Biochemist: The target is sporulation protein YqfC: MRKLRSIFDKMKKTNASMLITSHLELPRITMIGDIHVYIENHHGIVRFTSTEIVLNISNGQLVIKGRGLVIKMLLTAEMLVEGKITSLEMNHRTDKNGVES

The starting nanobody is: EVQLLESGGGEVQPGGSLRLSCAASGFTFSSYVMSWYRQAPGKQREWVSTIWEEGPTVYAESVKGRFTISRDNAKNTLYLQMSSLRAEDTAVYYCAKAKKGRINPQDPSSIDYWGQGTLVTVKP

Predicted complex (target, then binder):
Amino acid sequence: MRKLRSIFDKMKKTNASMLITSHLELPRITMIGDIHVYIENHHGIVRFTSTEIVLNISNGQLVIKGRGLVIKMLLTAEMLVEGKITSLEMNHRTDKNGVES
Amino acid sequence: EVQLLESGGGEVQPGGSLRLSCAASGFTFSSYVMSWYRQAPGKQREWVSTIWEEGPTVYAESVKGRFTISRDNAKNTLYLQMSSLRAEDTAVYYCAKAKKGRINPQDPSSIDYWGQGTLVTVKP
Repeated sequence: MRKLRSIFDKMKKTNASMLITSHLELPRITMIGDIHVYIENHHGIVRFTSTEIVLNISNGQLVIKGRGLVIKMLLTAEMLVEGKITSLEMNHRTDKNGVES
Repeated sequence: EVQLLESGGGEVQPGGSLRLSCAASGFTFSSYVMSWYRQAPGKQREWVSTIWEEGPTVYAESVKGRFTISRDNAKNTLYLQMSSLRAEDTAVYYCAKAKKGRINPQDPSSIDYWGQGTLVTVKP
């Protein structure tokens, strides 16, 4: 039986390696249903609880909400999040004196 | 003054177990992300595991399923339970206090303070 990590590794290789090389600063987010989120090119973890994971990305933050959230795999700039995912929101910085993204 | 004092290292046979401890002082222990790192002879210091202040844990792939990180906030103590030890686990193990804010566990620049280390030797 195929491991979920192996499936995500194949998706990573299949999704145009040339594009990934050209845009290494941009986050790449891959979901399978509401169970798994694979994130590439994040810039660190701001918050990690069982209901919320907040990541820095190139121009803002990625907020993952859910239940039973775990990080199944963590590499330098890649992670696989598992759980019951209820929302995924990308908040971009707007300006220096503006509303938080 | 922040202090991190590791203990529990020693010699062990392959397949054996050890429990490392890190006594922390000089800061509000429960408010910080804590990590274990290790450094084998001739190699770069590598990340082992991290525990967030709210309890979630993450492990390097090389130790997942064999090592368990935990914390006791009442005793200001970080732990690493190591089992199924292998020769490649031989290293000096360091307790590490992360900076506040954004954390990248595998990046040593995320670390504020390091302990002195405790040696773990897995005999062939």

Structural biologist: All the structures and binding effects here are computed rather than measured.

Biochemist: Numbering each chain sequentially, binder R102 in CDR3 lies against target H43, G44 and N56 and hydrogen-bonds to the H43 backbone. With R102→N, does the binder hold on any differently?

Structural biologist: Yes, it is predicted to hold on better, and this becomes the running best. N102 keeps the H43 bond and G44 contact, adding hydrogen bonds to target N56 and the I45 backbone. The short amide, both donor and acceptor, probably suits this strand better than arginine.

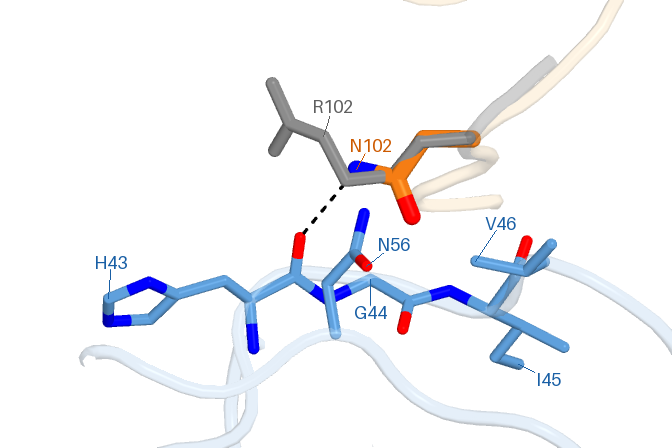
R102→N beside target H43, G44, I45 and N56, with the old side chain gray, the new one orange and target residues blue. Here and below, any dashes link polar atoms that lie close in one sampled model; only those that persist from model to model count as bonds in the text.

Biochemist: Binder E54 in CDR2 rests on target T49. Does E54→R hurt binding?

Structural biologist: Yes, predicted binding suffers badly. No reliable complex emerges, so a cost from the reversed charge or extra length is only a guess.

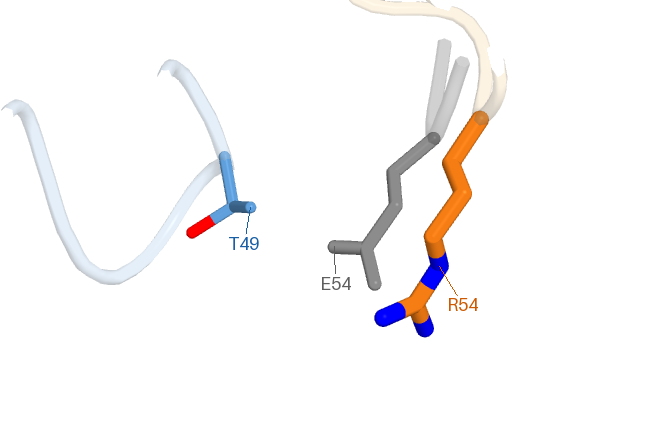
E54→R beside target T49.

Biochemist: Binder V58 in CDR2 touches target I71 and L74, while N102 bonds to target H43, I45 and N56. I say V58→M + N102→H would impair recognition. True?

Structural biologist: True, modelled recognition is severely impaired, with no dependable pose. Methionine may crowd the hydrophobic patch, or histidine may miss the amide's bonds, but their effects can't be separated.

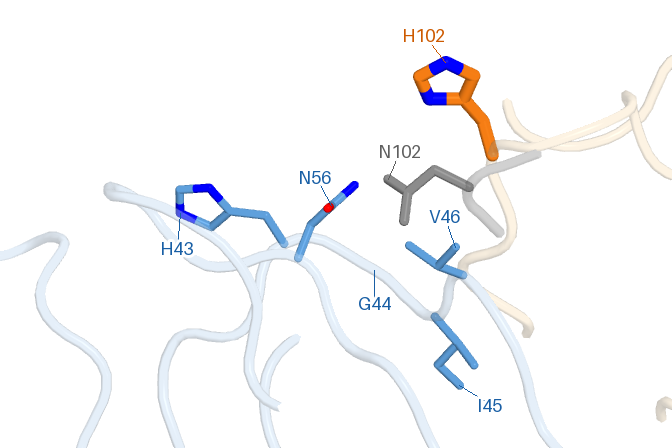
N102→H laid onto the earlier design's pose, near target H43, G44, I45 and N56.

Biochemist: Binder W52 in CDR2 lies against target I45 and F48, and N104 in CDR3 grazes target H42, G44 and T76. True or false: W52→K + N104→Q would outperform the running best.

Structural biologist: False, it is expected to do far worse, and its placement is uncertain. Putting a charge where an aromatic ring covered hydrophobic residues is a plausible cause, though glutamine could contribute.

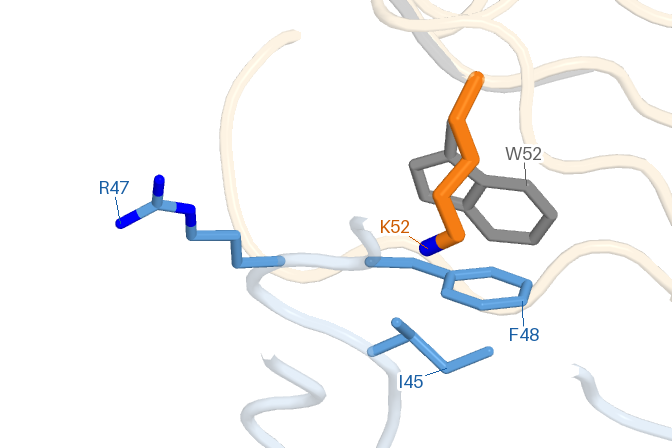
W52→K laid onto the earlier design's pose, near target I45, R47 and F48.

Biochemist: Binder K100 in CDR3 has no steady target contact, while N102 makes its three hydrogen bonds. Does K100→P + N102→R improve or worsen binding?

Structural biologist: It worsens predicted binding. P100 finds no steady partner either, and R102 resumes its original contacts, without the bonds to target I45 and N56. That reversal probably accounts for some of the loss; proline's share is unknown.

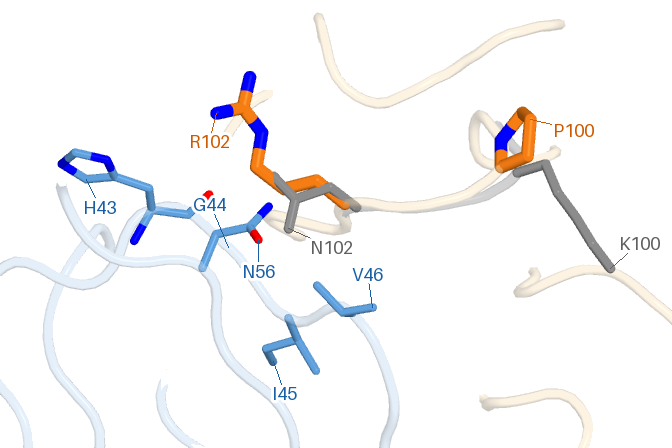
K100→P + N102→R, with target H43, G44, I45 and N56.

Biochemist: Back to binder V58, against target I71 and L74. Does V58→L alone change the hold?

Structural biologist: Yes, the modelled hold weakens. L58 touches the same pair, but binder framework residue W47 loses contact with target L74. The longer side chain may disturb the close fit around it.

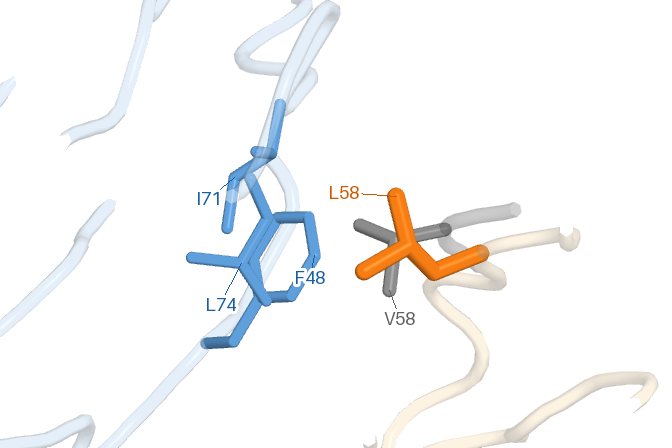
V58→L beside target F48, I71 and L74.

Biochemist: Binder T57 in CDR2 brushes target F48 and I71, and P105 in CDR3 sits on target L74. Does T57→Y + P105→L hurt binding?

Structural biologist: Yes, computed binding falls sharply. Y57 only skims F48, L105 still meets L74, and binder W47 again loses L74. Added bulk or the loss of proline's rigidity may matter, but these modest contact changes don't explain so large a drop.

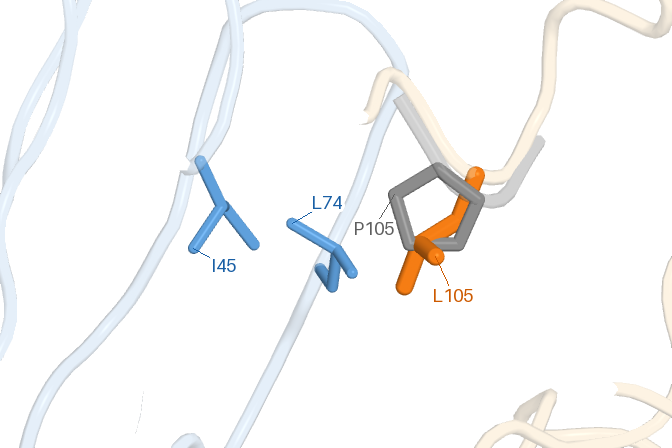
P105→L beside target I45 and L74.

Biochemist: Binder E54 leans on target T49. Shortening it with E54→S would impair recognition. True?

Structural biologist: True, predicted recognition is impaired. S54 gains a hydrogen bond to the target F48 backbone but gives up the T49 contact, apparently a poor trade. Losing the negative charge may also count.

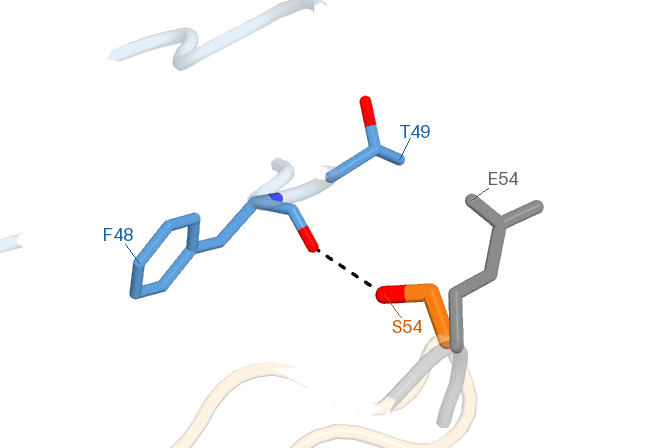
E54→S beside target F48 and T49.

Biochemist: Binder P56 in CDR2 nestles against target F48 and T49, and G101 in CDR3 just reaches target I45 and V46. True or false: P56→L + G101→R would beat the running best.

Structural biologist: False, it is predicted to fall far behind, with no trustworthy binding arrangement. Proline restricts a backbone and glycine permits unusual turns, so either replacement could distort its loop.

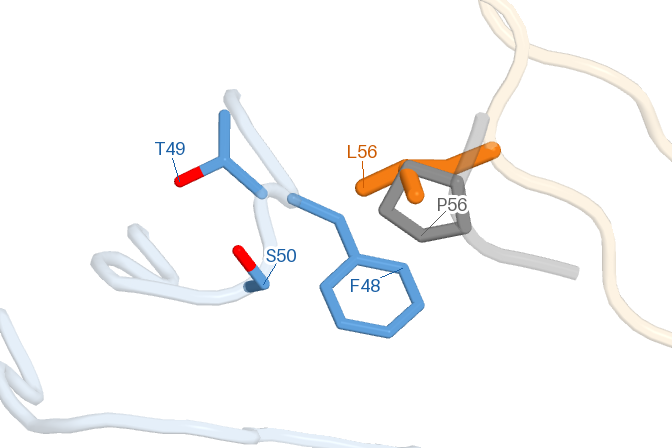
P56→L beside target F48, T49 and S50.

Biochemist: Take binder V58, on target I71 and L74, and N102, bonded to target H43, I45 and N56. Can you tell me whether V58→T + N102→R improves or worsens binding?

Structural biologist: It greatly worsens computed binding and leaves the pose unresolved. Arginine already looks inferior at 102, and threonine may add a penalty by bringing a hydroxyl to a hydrophobic patch.

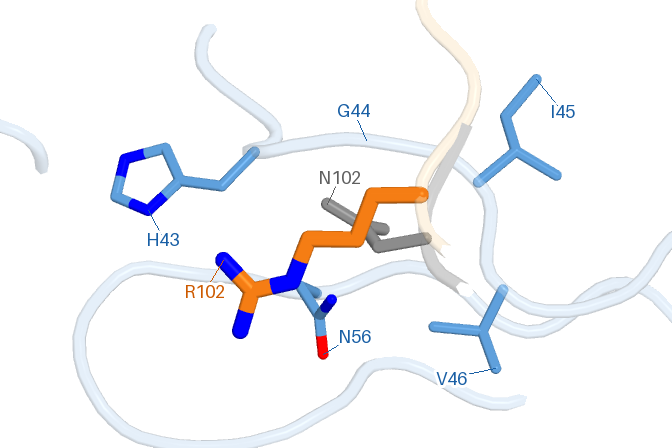
N102→R beside target H43, G44, I45 and N56.

Biochemist: Binder W52 covers target I45 and F48. If we swap in W52→F, does the binder hold on any differently?

Structural biologist: Not really; the predicted hold is about the same, and the running best keeps tryptophan. F52 touches both residues, suggesting that one aromatic ring can suffice.

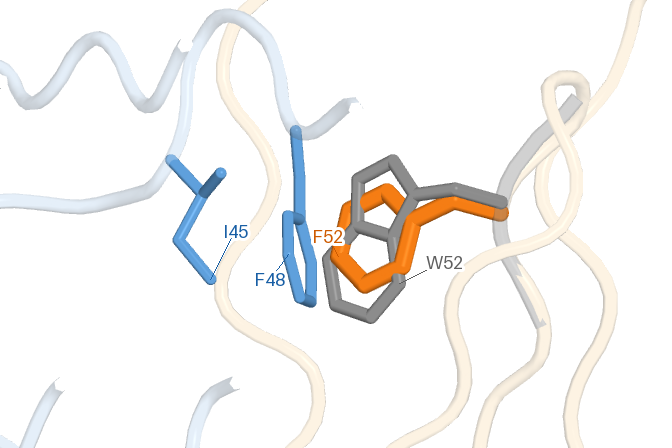
W52→F beside target I45 and F48.

Biochemist: Now change both binder W52, on target I45 and F48, and E54, on target T49. Does W52→F + E54→D hurt binding?

Structural biologist: Yes, the predicted loss is large, with no clear pose to explain it. Phenylalanine alone is tolerated, which points to aspartate or the combination. Shrinking two nearby CDR2 side chains together may remove too much support.

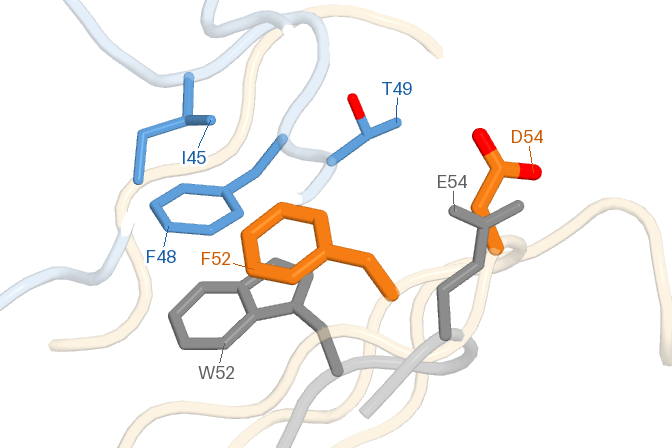
W52→F + E54→D beside target I45, F48 and T49.

Biochemist: At that same contact with target I45 and F48, W52→L would impair recognition. True?

Structural biologist: True, modelled recognition drops steeply, and the binder can't be placed reliably. Since phenylalanine serves and leucine doesn't, this site seems to need a flat aromatic face as well as hydrophobicity.

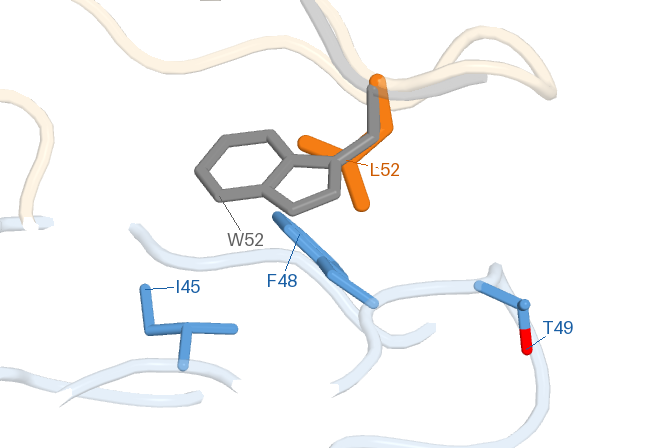
W52→L laid onto the earlier design's pose, near target I45, F48 and T49.

Biochemist: Binder N102 touches target G44 and bonds to H43, I45 and N56. True or false: N102→Y would outperform the running best.

Structural biologist: False, it is expected to underperform. Y102 lies against target H43 and G44 but makes none of those hydrogen bonds, and binder W47 loses target L74. A ring apparently can't make up for the amide's polar contacts.

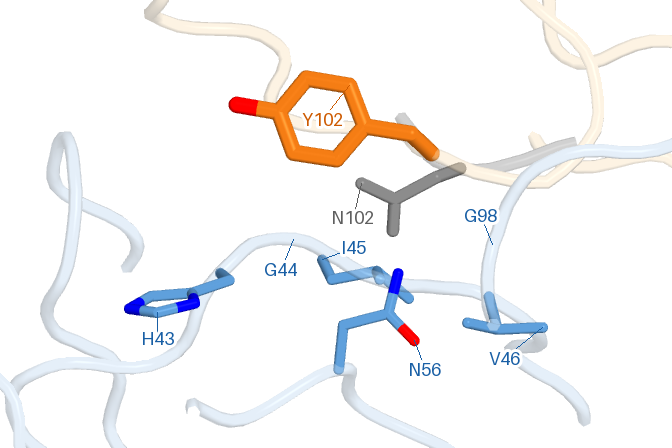
N102→Y beside target H43, G44, I45 and N56.

Biochemist: Binder P56 meets target F48 and T49, and N102 has those same three bonds. Does P56→R + N102→Q improve or worsen binding?

Structural biologist: Predicted binding is much worse, without a convincing complex. Glutamine's extra carbon could misplace the amide, while arginine could spoil proline's compact fit. Neither replacement appears alone, so the blame stays open.

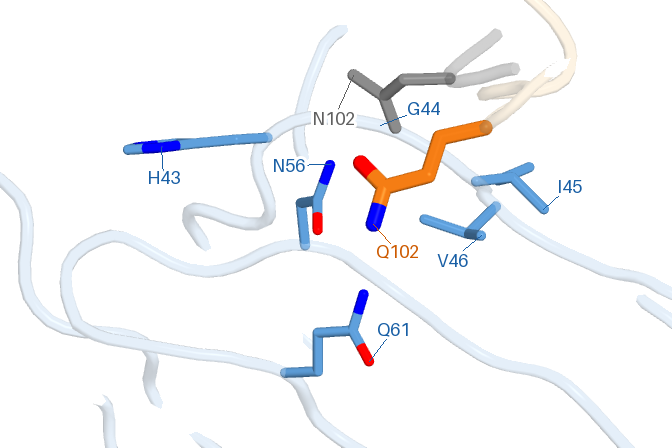
N102→Q laid onto the earlier design's pose, near target H43, G44, I45 and N56.

Biochemist: Binder E54 rests on target T49. Binder Q106 in CDR3 touches target L75 and hydrogen-bonds to the L74 and T76 backbones and the T76 side chain. Does E54→D + Q106→P change the hold?

Structural biologist: Yes, the predicted hold is far better, and this becomes the running best. D54 only grazes T49, P106 lies against target L74, L75 and T76, and binder V58 regains target F48. Proline may stiffen CDR3 and supply nonpolar contact that outweighs the lost bonds. Still, neither replacement is isolated, and aspartate fares badly alongside F52, so the credit belongs to the pair.

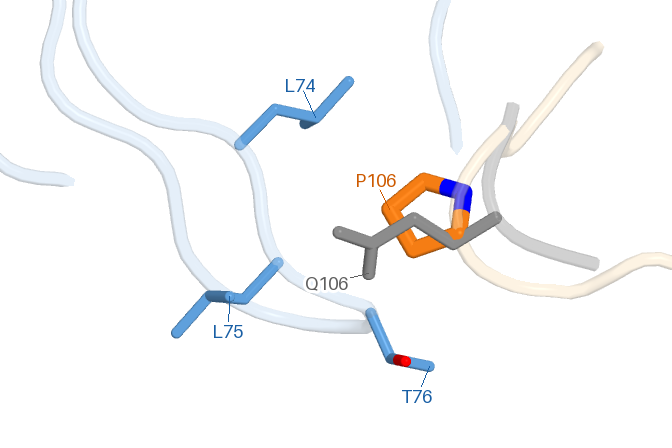
Q106→P beside target L74, L75 and T76.

Biochemist: Which design is best overall?

Structural biologist: The one carrying E54→D + R102→N + Q106→P, predicted to bind far better than the start, with a confidently modelled interface: EVQLLESGGGEVQPGGSLRLSCAASGFTFSSYVMSWYRQAPGKQREWVSTIWEDGPTVYAESVKGRFTISRDNAKNTLYLQMSSLRAEDTAVYYCAKAKKGNINPPDPSSIDYWGQGTLVTVKP

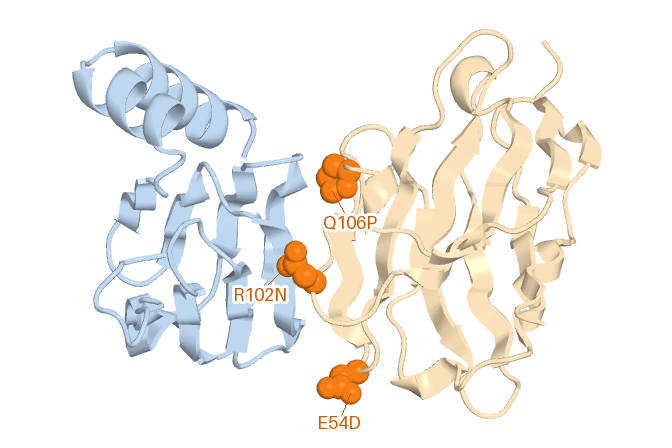
The final complex, with the target pale blue, the binder pale orange and side chains that differ from the start as orange spheres.

Biochemist: So what does this target want from a binder?

Structural biologist: The predictions favor a close fit over its hydrophobic I45, F48, I71, L74 and L75. On the binder, that means an aromatic ring at 52 and valine over leucine at 58, with W47 reaching target L74. They also favor prolines at 56, 105 and 106, the last together with D54, although that evidence comes only from paired replacements.

Along the target's H43 to I45 strand, they favor binder N102, whose short amide bonds to the backbone and to target N56. Binder I103, N104 and K64 add hydrogen bonds to the backbones of target I45, T76 and K72, respectively, though no variant isolates their value.

The replacements to avoid are leucine at 52 or 58, arginine or tyrosine at 102, and arginine or serine at 54. Even the conservative pairing of F52 with D54 is predicted to be costly.